# Reshaping a minibinder for a Clostridium universal stress protein

The target is a universal stress protein family member from Clostridium.

Target sequence: MEKKRILVPLDETERSMHSLDCLKKLFPKDEVQLTLMYVSEIIIANDMVVSNDRVVMAQERGKNILDRAEKEIQGYEVEKYCAFGYVADEILKKSSRDKFDMIIMTKSNKKGLARMIGSVTSKVLRNSQILVIIVPE

Starting minibinder: QGLKIILKIQDFPEGPFDLDDEESVEEALKYLDELEKKVSKAQRPGVRYFKEVIKRELERVEEEKKQ

Every structure here is predicted, and every binding outcome is computed from those structures rather than measured.

## The hydrophobic patch and its rim

The binder's L3 rests against target C22 and L26, while its F50, on the second helix, sits among target F27, M102, L131 and I133. Would you expect L3->Y with F50->Y to destabilise the complex?

Yes, the complex is predicted to be much less stable. Y3 trades target L26 for K25, and Y50 loses target M102. Hydroxyl groups may suit these greasy surfaces poorly, though either swap could be responsible.

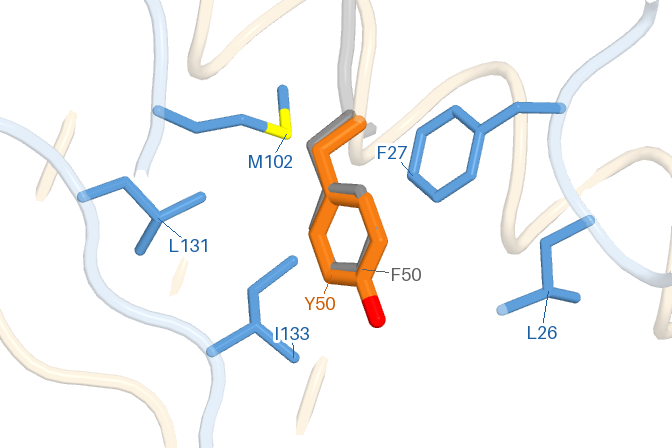
F50->Y beside target F27, M102, L131 and I133, with the old side chain gray, the new one orange and target residues blue. In every panel, a dashed line is a polar contact in that particular model; the text follows the consensus of the predictions, so the two can differ.

The binder's Y49 lies against target K4, F27, E31, V32 and M102 and hydrogen-bonds to E31, while its E57 touches target L26. What verdict would you give Y49->N with E57->V?

Unfavourable: predicted binding falls steeply. The mutant cannot be placed reliably on the target, so its contacts are unknown. Asparagine is probably too small to replace such a well-connected ring.

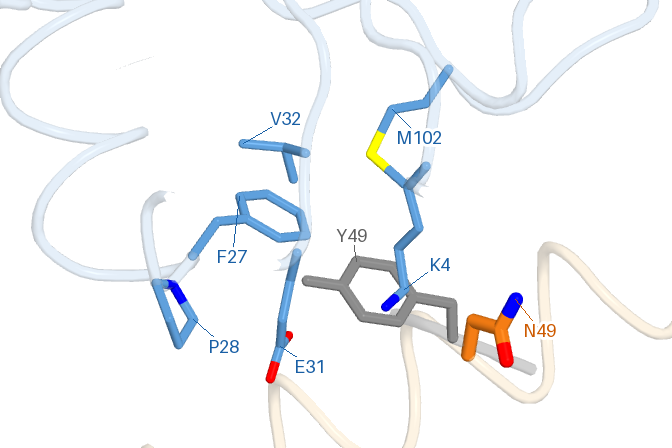
Y49->N near target K4, F27, E31 and V32.

The binder's I5 touches target I133, its L19 touches target L26, and its R56 meets target P28 and forms a salt bridge with E31. Do I5->L, L19->I and R56->T make a stronger binder, a weaker one, or no change?

A weaker binder is predicted. L5 and I19 keep their partners, but T56 no longer holds onto the target, and binder F50 slips off target M102. New contacts with target K25 and Q129 apparently cannot make up for those losses.

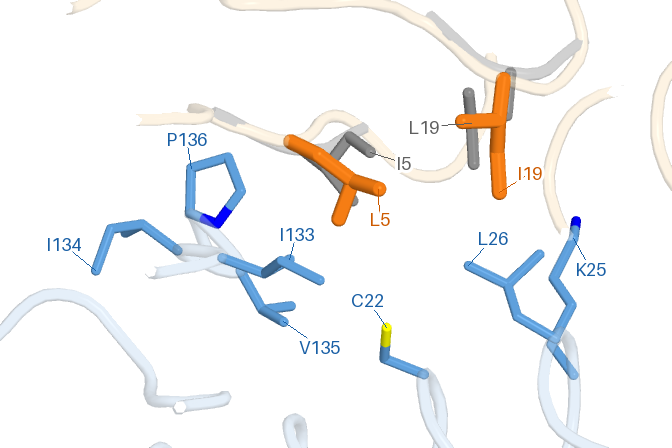
I5->L and L19->I with target K25, L26 and I133.

The next mutant combines L3->F, beside target C22 and L26; I6->F, where the binder's strand pairs with target I134; and Y49->R, replacing the ring against target F27 and E31. Would these swaps be worth keeping?

No, modelled binding declines sharply. F6 preserves the pairing, but F3 loses target L26, and R49 leaves target F27 and V32 for salt bridges with E2 and D101. Exposed charge pairs may be poor compensation for hydrophobic packing.

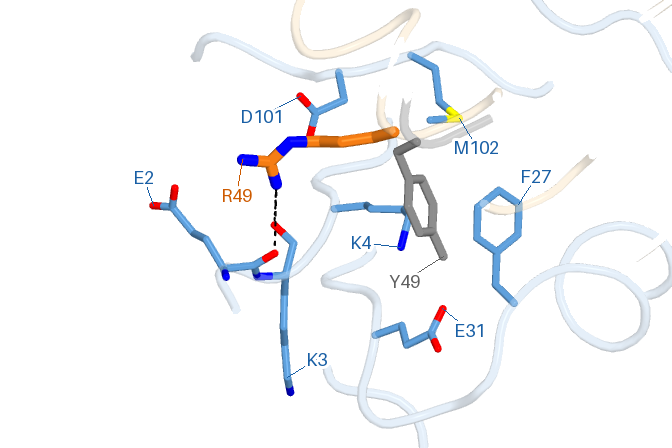
Y49->R among target E2, K4, F27 and D101.

The binder's L7 lies on target L131 and I133, its G46 grazes target D101 and M102, and its R56 pairs with target E31. True or false: a mutant with L7->A, G46->R and R56->A binds about as well as the running best?

False; it is predicted to bind far worse, and no dependable arrangement emerges. Plausibly the alanines remove useful contacts while arginine crowds the spot where glycine lets the helix approach.

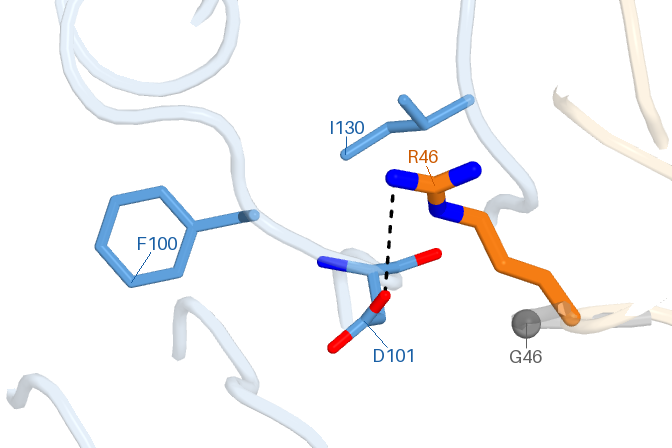
G46->R near target F100, D101 and I130.

The binder's loop residue S40 has no lasting contact with the target, and its E57 leans on target L26. What is the net effect of S40->K with E57->F?

A net gain in predicted binding, so both swaps enter the running best. F57 covers target K25 and L26, and binder R60 gains a hydrogen bond to the target's K25 backbone. A ring probably suits leucine and the lysine's carbon stem better than a carboxylate does. K40 stays clear of the target, but an indirect contribution remains possible.

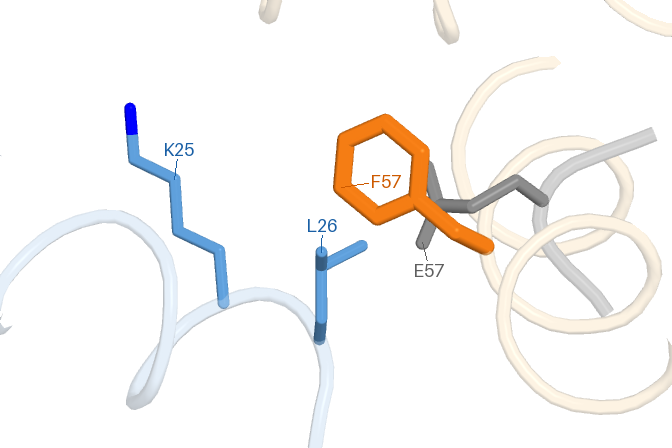
E57->F beside target K25 and L26.

## The paired strand and its surroundings

Two binder loop residues come next: Q10, which brushes target L125, and L19, which rests on target L26. Would you expect Q10->R with L19->F to destabilise the complex?

Yes, the model points to a less stable complex. R10 hydrogen-bonds to target Q129, but F19 leaves target L26, and binder F50 and F57 lose target M102 and K25 respectively. The lost packing seems to outweigh the new bond.

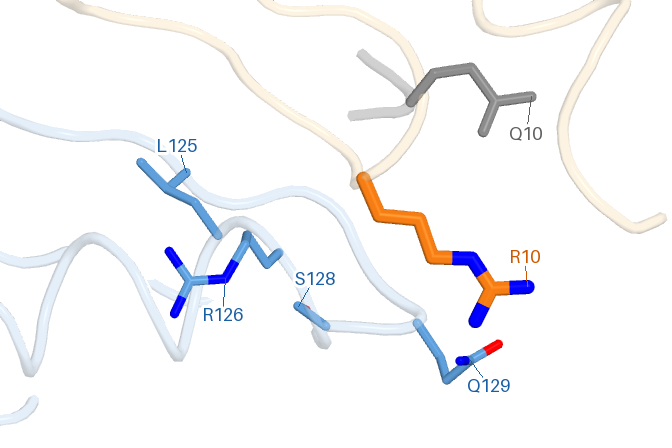
Q10->R near target L125, R126 and Q129.

The binder's I5 touches target I133, its F50 fills the patch around target F27 and M102, and its F57 covers target K25 and L26. What is your verdict on I5->F, F50->L and F57->V?

Unfavourable, with a large drop in computed binding. F5 still meets target I133, but L50 misses target M102 and V57 only skims target L26. Shrinking both helix side chains likely leaves the surface poorly covered.

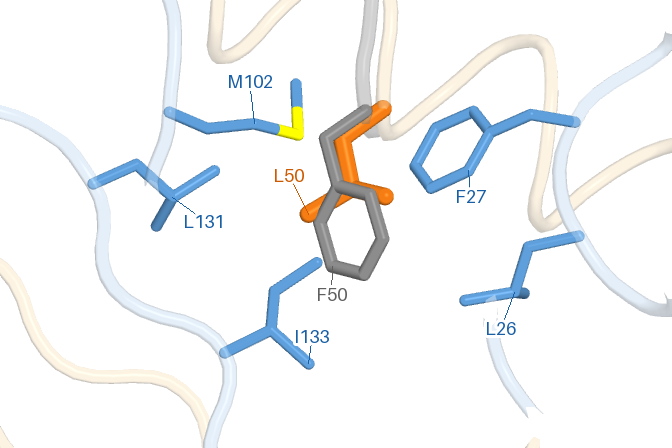
F50->L among target F27, M102, L131 and I133.

In the running best, strand residue L7 only grazes target L131 to I133, its neighbour I9 has no consistent partner, and helix residue Q43 touches target I130. Where do L7->I, I9->Y and Q43->H belong: stronger, weaker or unchanged?

Stronger, by prediction, and all three join the running best. I7 settles on target I133, Y9 lies against target Q129 and I130, and H43 keeps the I130 contact. Isoleucine favours strands and tyrosine offers a broad face, so both may help, though no swap is tested alone.

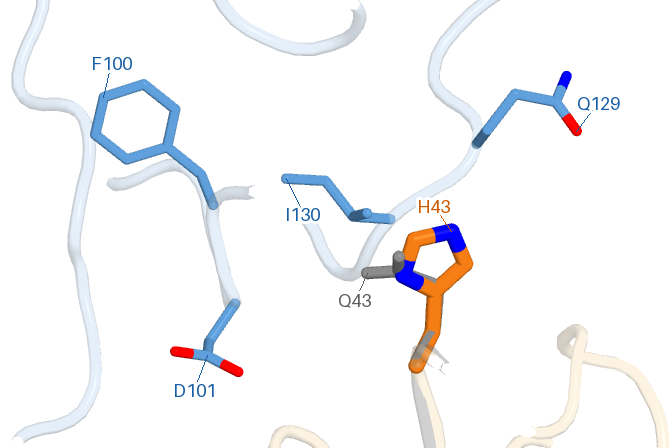
Q43->H near target D101, Q129 and I130.

The binder's K8 touches target L125 and pairs with the backbone of target V32, while its Q10 now makes a backbone hydrogen bond with target L125. Would K8->R with Q10->S be worth adopting?

No, predicted binding declines. R8 keeps its contacts and adds a hydrogen bond to target L125, but S10 loses its backbone bond there. The strand's end may loosen, although the contacts give no clear explanation.

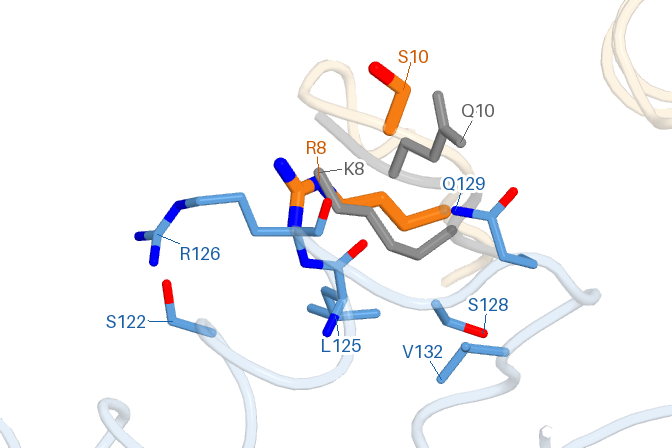
K8->R and Q10->S with target L125, R126 and V132.

## The loops and the second helix

The binder's L3 sits on target C22 and L26, its Q10 bonds to target L125, and its K41 makes no regular contact. Is it true that L3->F, Q10->R and K41->P leave binding about equal?

No, the mutant is expected to bind worse. F3 keeps both partners and adds target K25, R10 retains the backbone bond, and P41 stays off the target. Contacts do not explain the loss; the bulky ring or the proline might introduce strain.

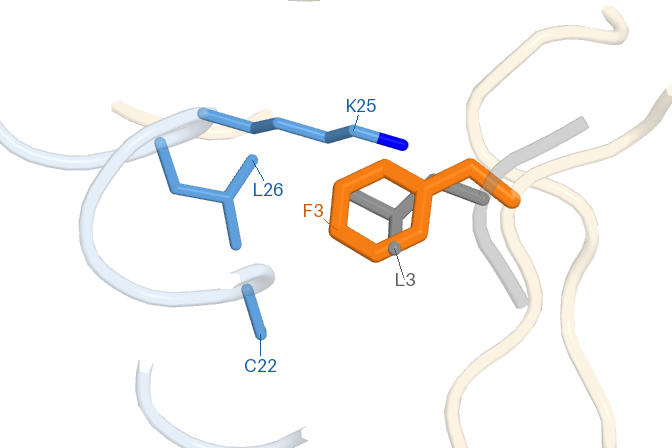
L3->F beside target C22, K25 and L26.

On the binder's second helix, G46 lightly touches target K4, D101 and M102, while E62 has no settled partner. What is the net effect of G46->A with E62->R?

A net loss in modelled binding. A46 presses on target D101, and R62 remains unengaged. Together with the earlier G46->R mutant, this suggests little room at position 46, though the charge reversal could also matter.

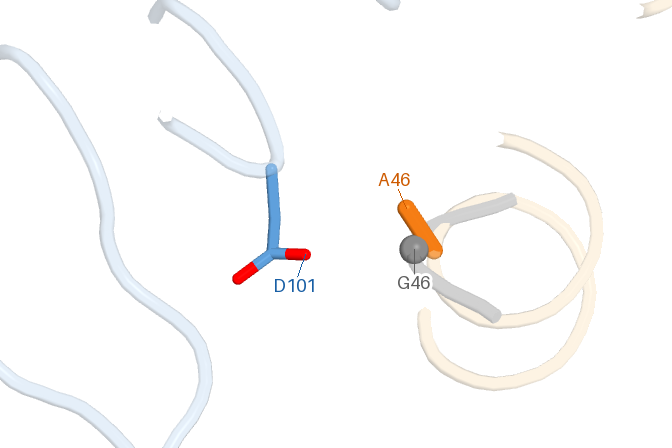
G46->A next to target D101.

In the binder's loops, K4 skims target I134 to P136, Q10 bonds to target L125, and P16 makes no lasting contact. Would you expect K4->R, Q10->G and P16->E to destabilise the complex?

No, predicted stability is about the same, and the running best stays. R4 rests on target P136, G10 loses the backbone bond, and E16 finds no partner. Either that bond matters little or the other changes offset it.

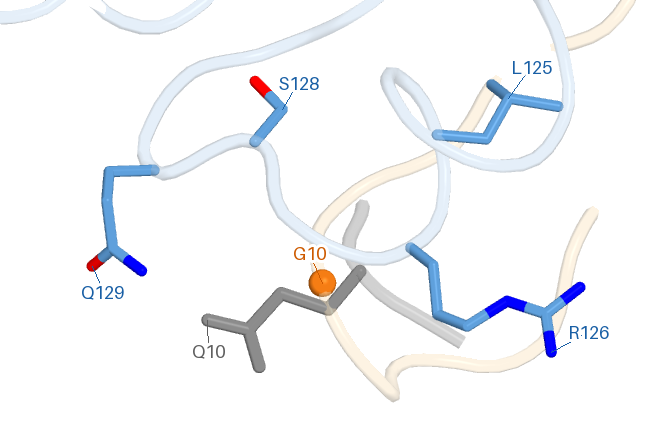
Q10->G near target L125, R126 and S128.

The binder's K4 brushes target I134 to P136, its D11 brushes target R126, and its L19 lies on target L26. How would you judge K4->L, D11->P and L19->F?

Unfavourable: computed binding drops a long way. L4 makes only glancing contact, P11 and F19 hold nothing, and binder F57 loses target K25. Both F19 mutants shed the same contacts with target K25 and L26, suggesting the ring fits badly. Proline may also distort the loop.

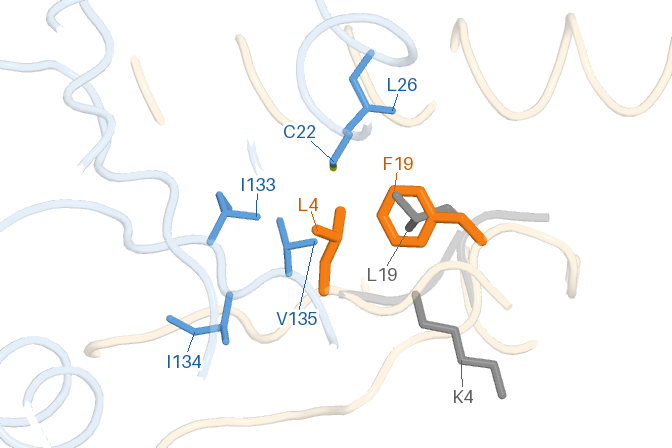
K4->L and L19->F near target L26, I134 and V135, with the old binder overlaid on the new pose.

The binder's I5 touches target I133, its Y49 spans target K4, F27, E31 and V32, and its R60 bonds to the target's K25 backbone. Do I5->L, Y49->A and R60->M give stronger, weaker or unchanged binding?

Much weaker, the prediction says. L5 adds target V135, but A49 retains only target K4, and M60 loses the hydrogen bond. Removing the tyrosine is a likely cause, since every mutant lacking it fares much worse.

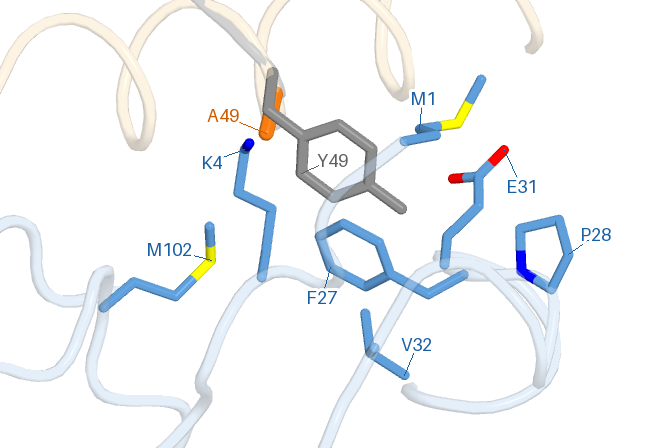
Y49->A among target K4, F27, E31 and V32.

The binder's L3 contacts target C22 and L26, while D33, on its first helix, has no regular target partner. Is L3->F with D33->E worth keeping?

No, predicted binding declines greatly. F3 exchanges target L26 for K25, E33 stays unengaged, and binder Y9 loses target Q129. With so conservative a companion swap, suspicion falls on F3: leucine probably fits this site better than a ring.

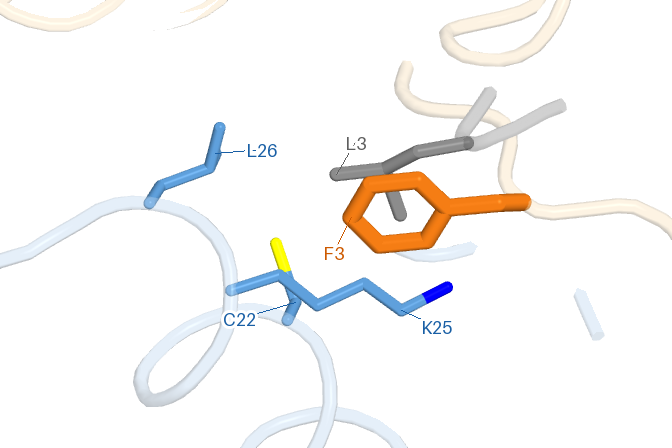
L3->F with target C22, K25 and L26.

The binder's D11 grazes target R126, and its V39 and K41 lack stable target contacts. True or false: D11->K, V39->A and K41->P leave binding roughly where it is?

False; modelled binding is worse. None of the new residues engages the target, and nearby contacts shift without explaining much. Lysine might be repelled by target R126, or the other swaps might unsettle the start of the second helix.

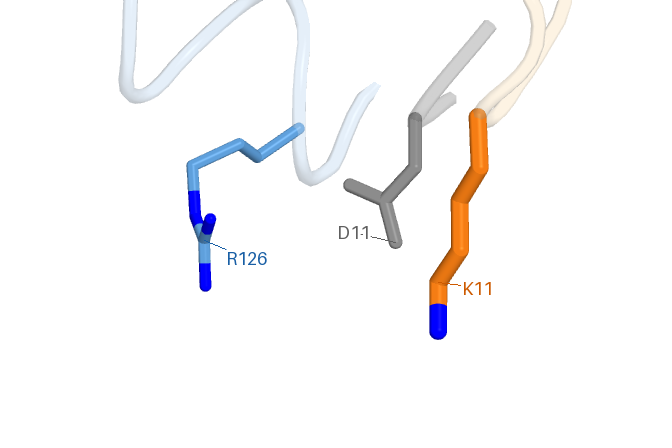
D11->K near target R126.

## The target strand around L131 and I133

The binder's K4 skims target I134 to P136, its I5 meets target I133, and its F50 nestles among target F27, M102, L131 and I133. What is the net effect of K4->I, I5->F and F50->W?

A net loss is predicted. I4 and F5 keep similar contacts, and W50 adds target L26, but binder L19 loses that same residue. Tryptophan may be displacing a neighbour from surface that is already covered.

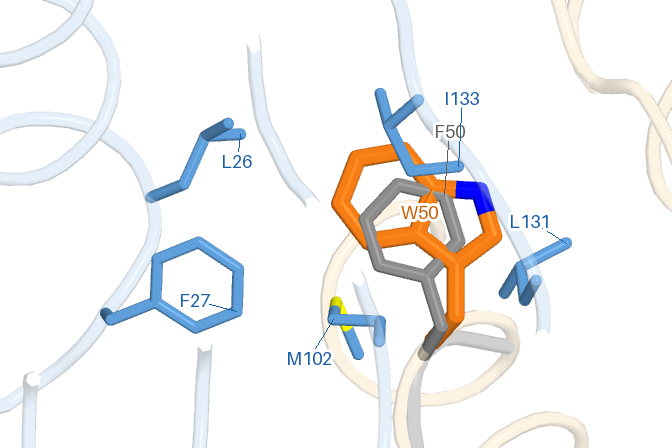
F50->W among target L26, F27, M102, L131 and I133.

The binder's I7 rests on target I133, its Y9 on target Q129 and I130, and its D11 brushes target R126. Would you expect I7->S, Y9->H and D11->Y to destabilise the complex?

Yes, the complex is predicted to be less stable. S7 hardly reaches the target strand, H9 trades its packing for a hydrogen bond to the target's S128 backbone, and Y11 finds no partner. Smaller, more polar side chains probably cover this strand less well.

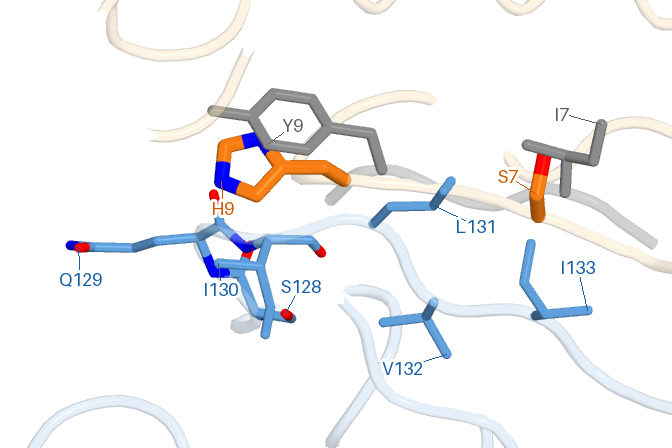
Y9->H and I7->S along target S128 to I133.

## What this target wants

The best design overall carries L7->I, I9->Y, S40->K, Q43->H and E57->F, and is predicted to bind far better than the start.

Final sequence: QGLKIIIKYQDFPEGPFDLDDEESVEEALKYLDELEKKVKKAHRPGVRYFKEVIKRFLERVEEEKKQ

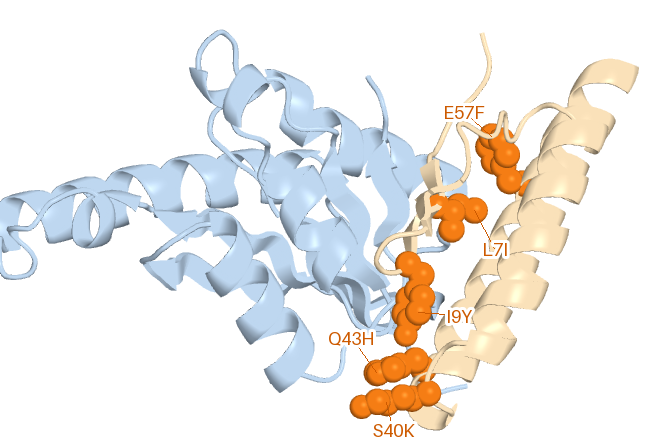
The final complex, with the target pale blue, the binder pale orange and side chains that differ from the start as orange spheres.

The predictions favour a binder that pairs a strand with the target and lays a helix across the adjoining hydrophobic patch. Because swaps always come in groups, preferences at single positions are inferences.

Along the binder's strand, the backbones of I6 and K8 bond to target I134 and V132. Isoleucines at binder positions 5 and 7 suit target I133, and tyrosine at 9 suits target Q129 and I130.

On the binder's helix, the predictions favour aromatic rings: Y49 against target F27, E31 and V32, F50 amid target F27, M102, L131 and I133, and F57 over target K25 and L26. Binder L3, L19 and V53 add compact aliphatic packing around target L26. At the rim, binder R56 and R60 reach target E31 and the K25 backbone.

The predictions argue against replacing binder Y49, resizing F50 or giving it a hydroxyl, putting rings at 3 or 19, shrinking 7, adding a side chain at 46, and placing proline at 11 or 41. In these models, extra hydrogen bonds and salt bridges at the edge do not make up for lost hydrophobic packing.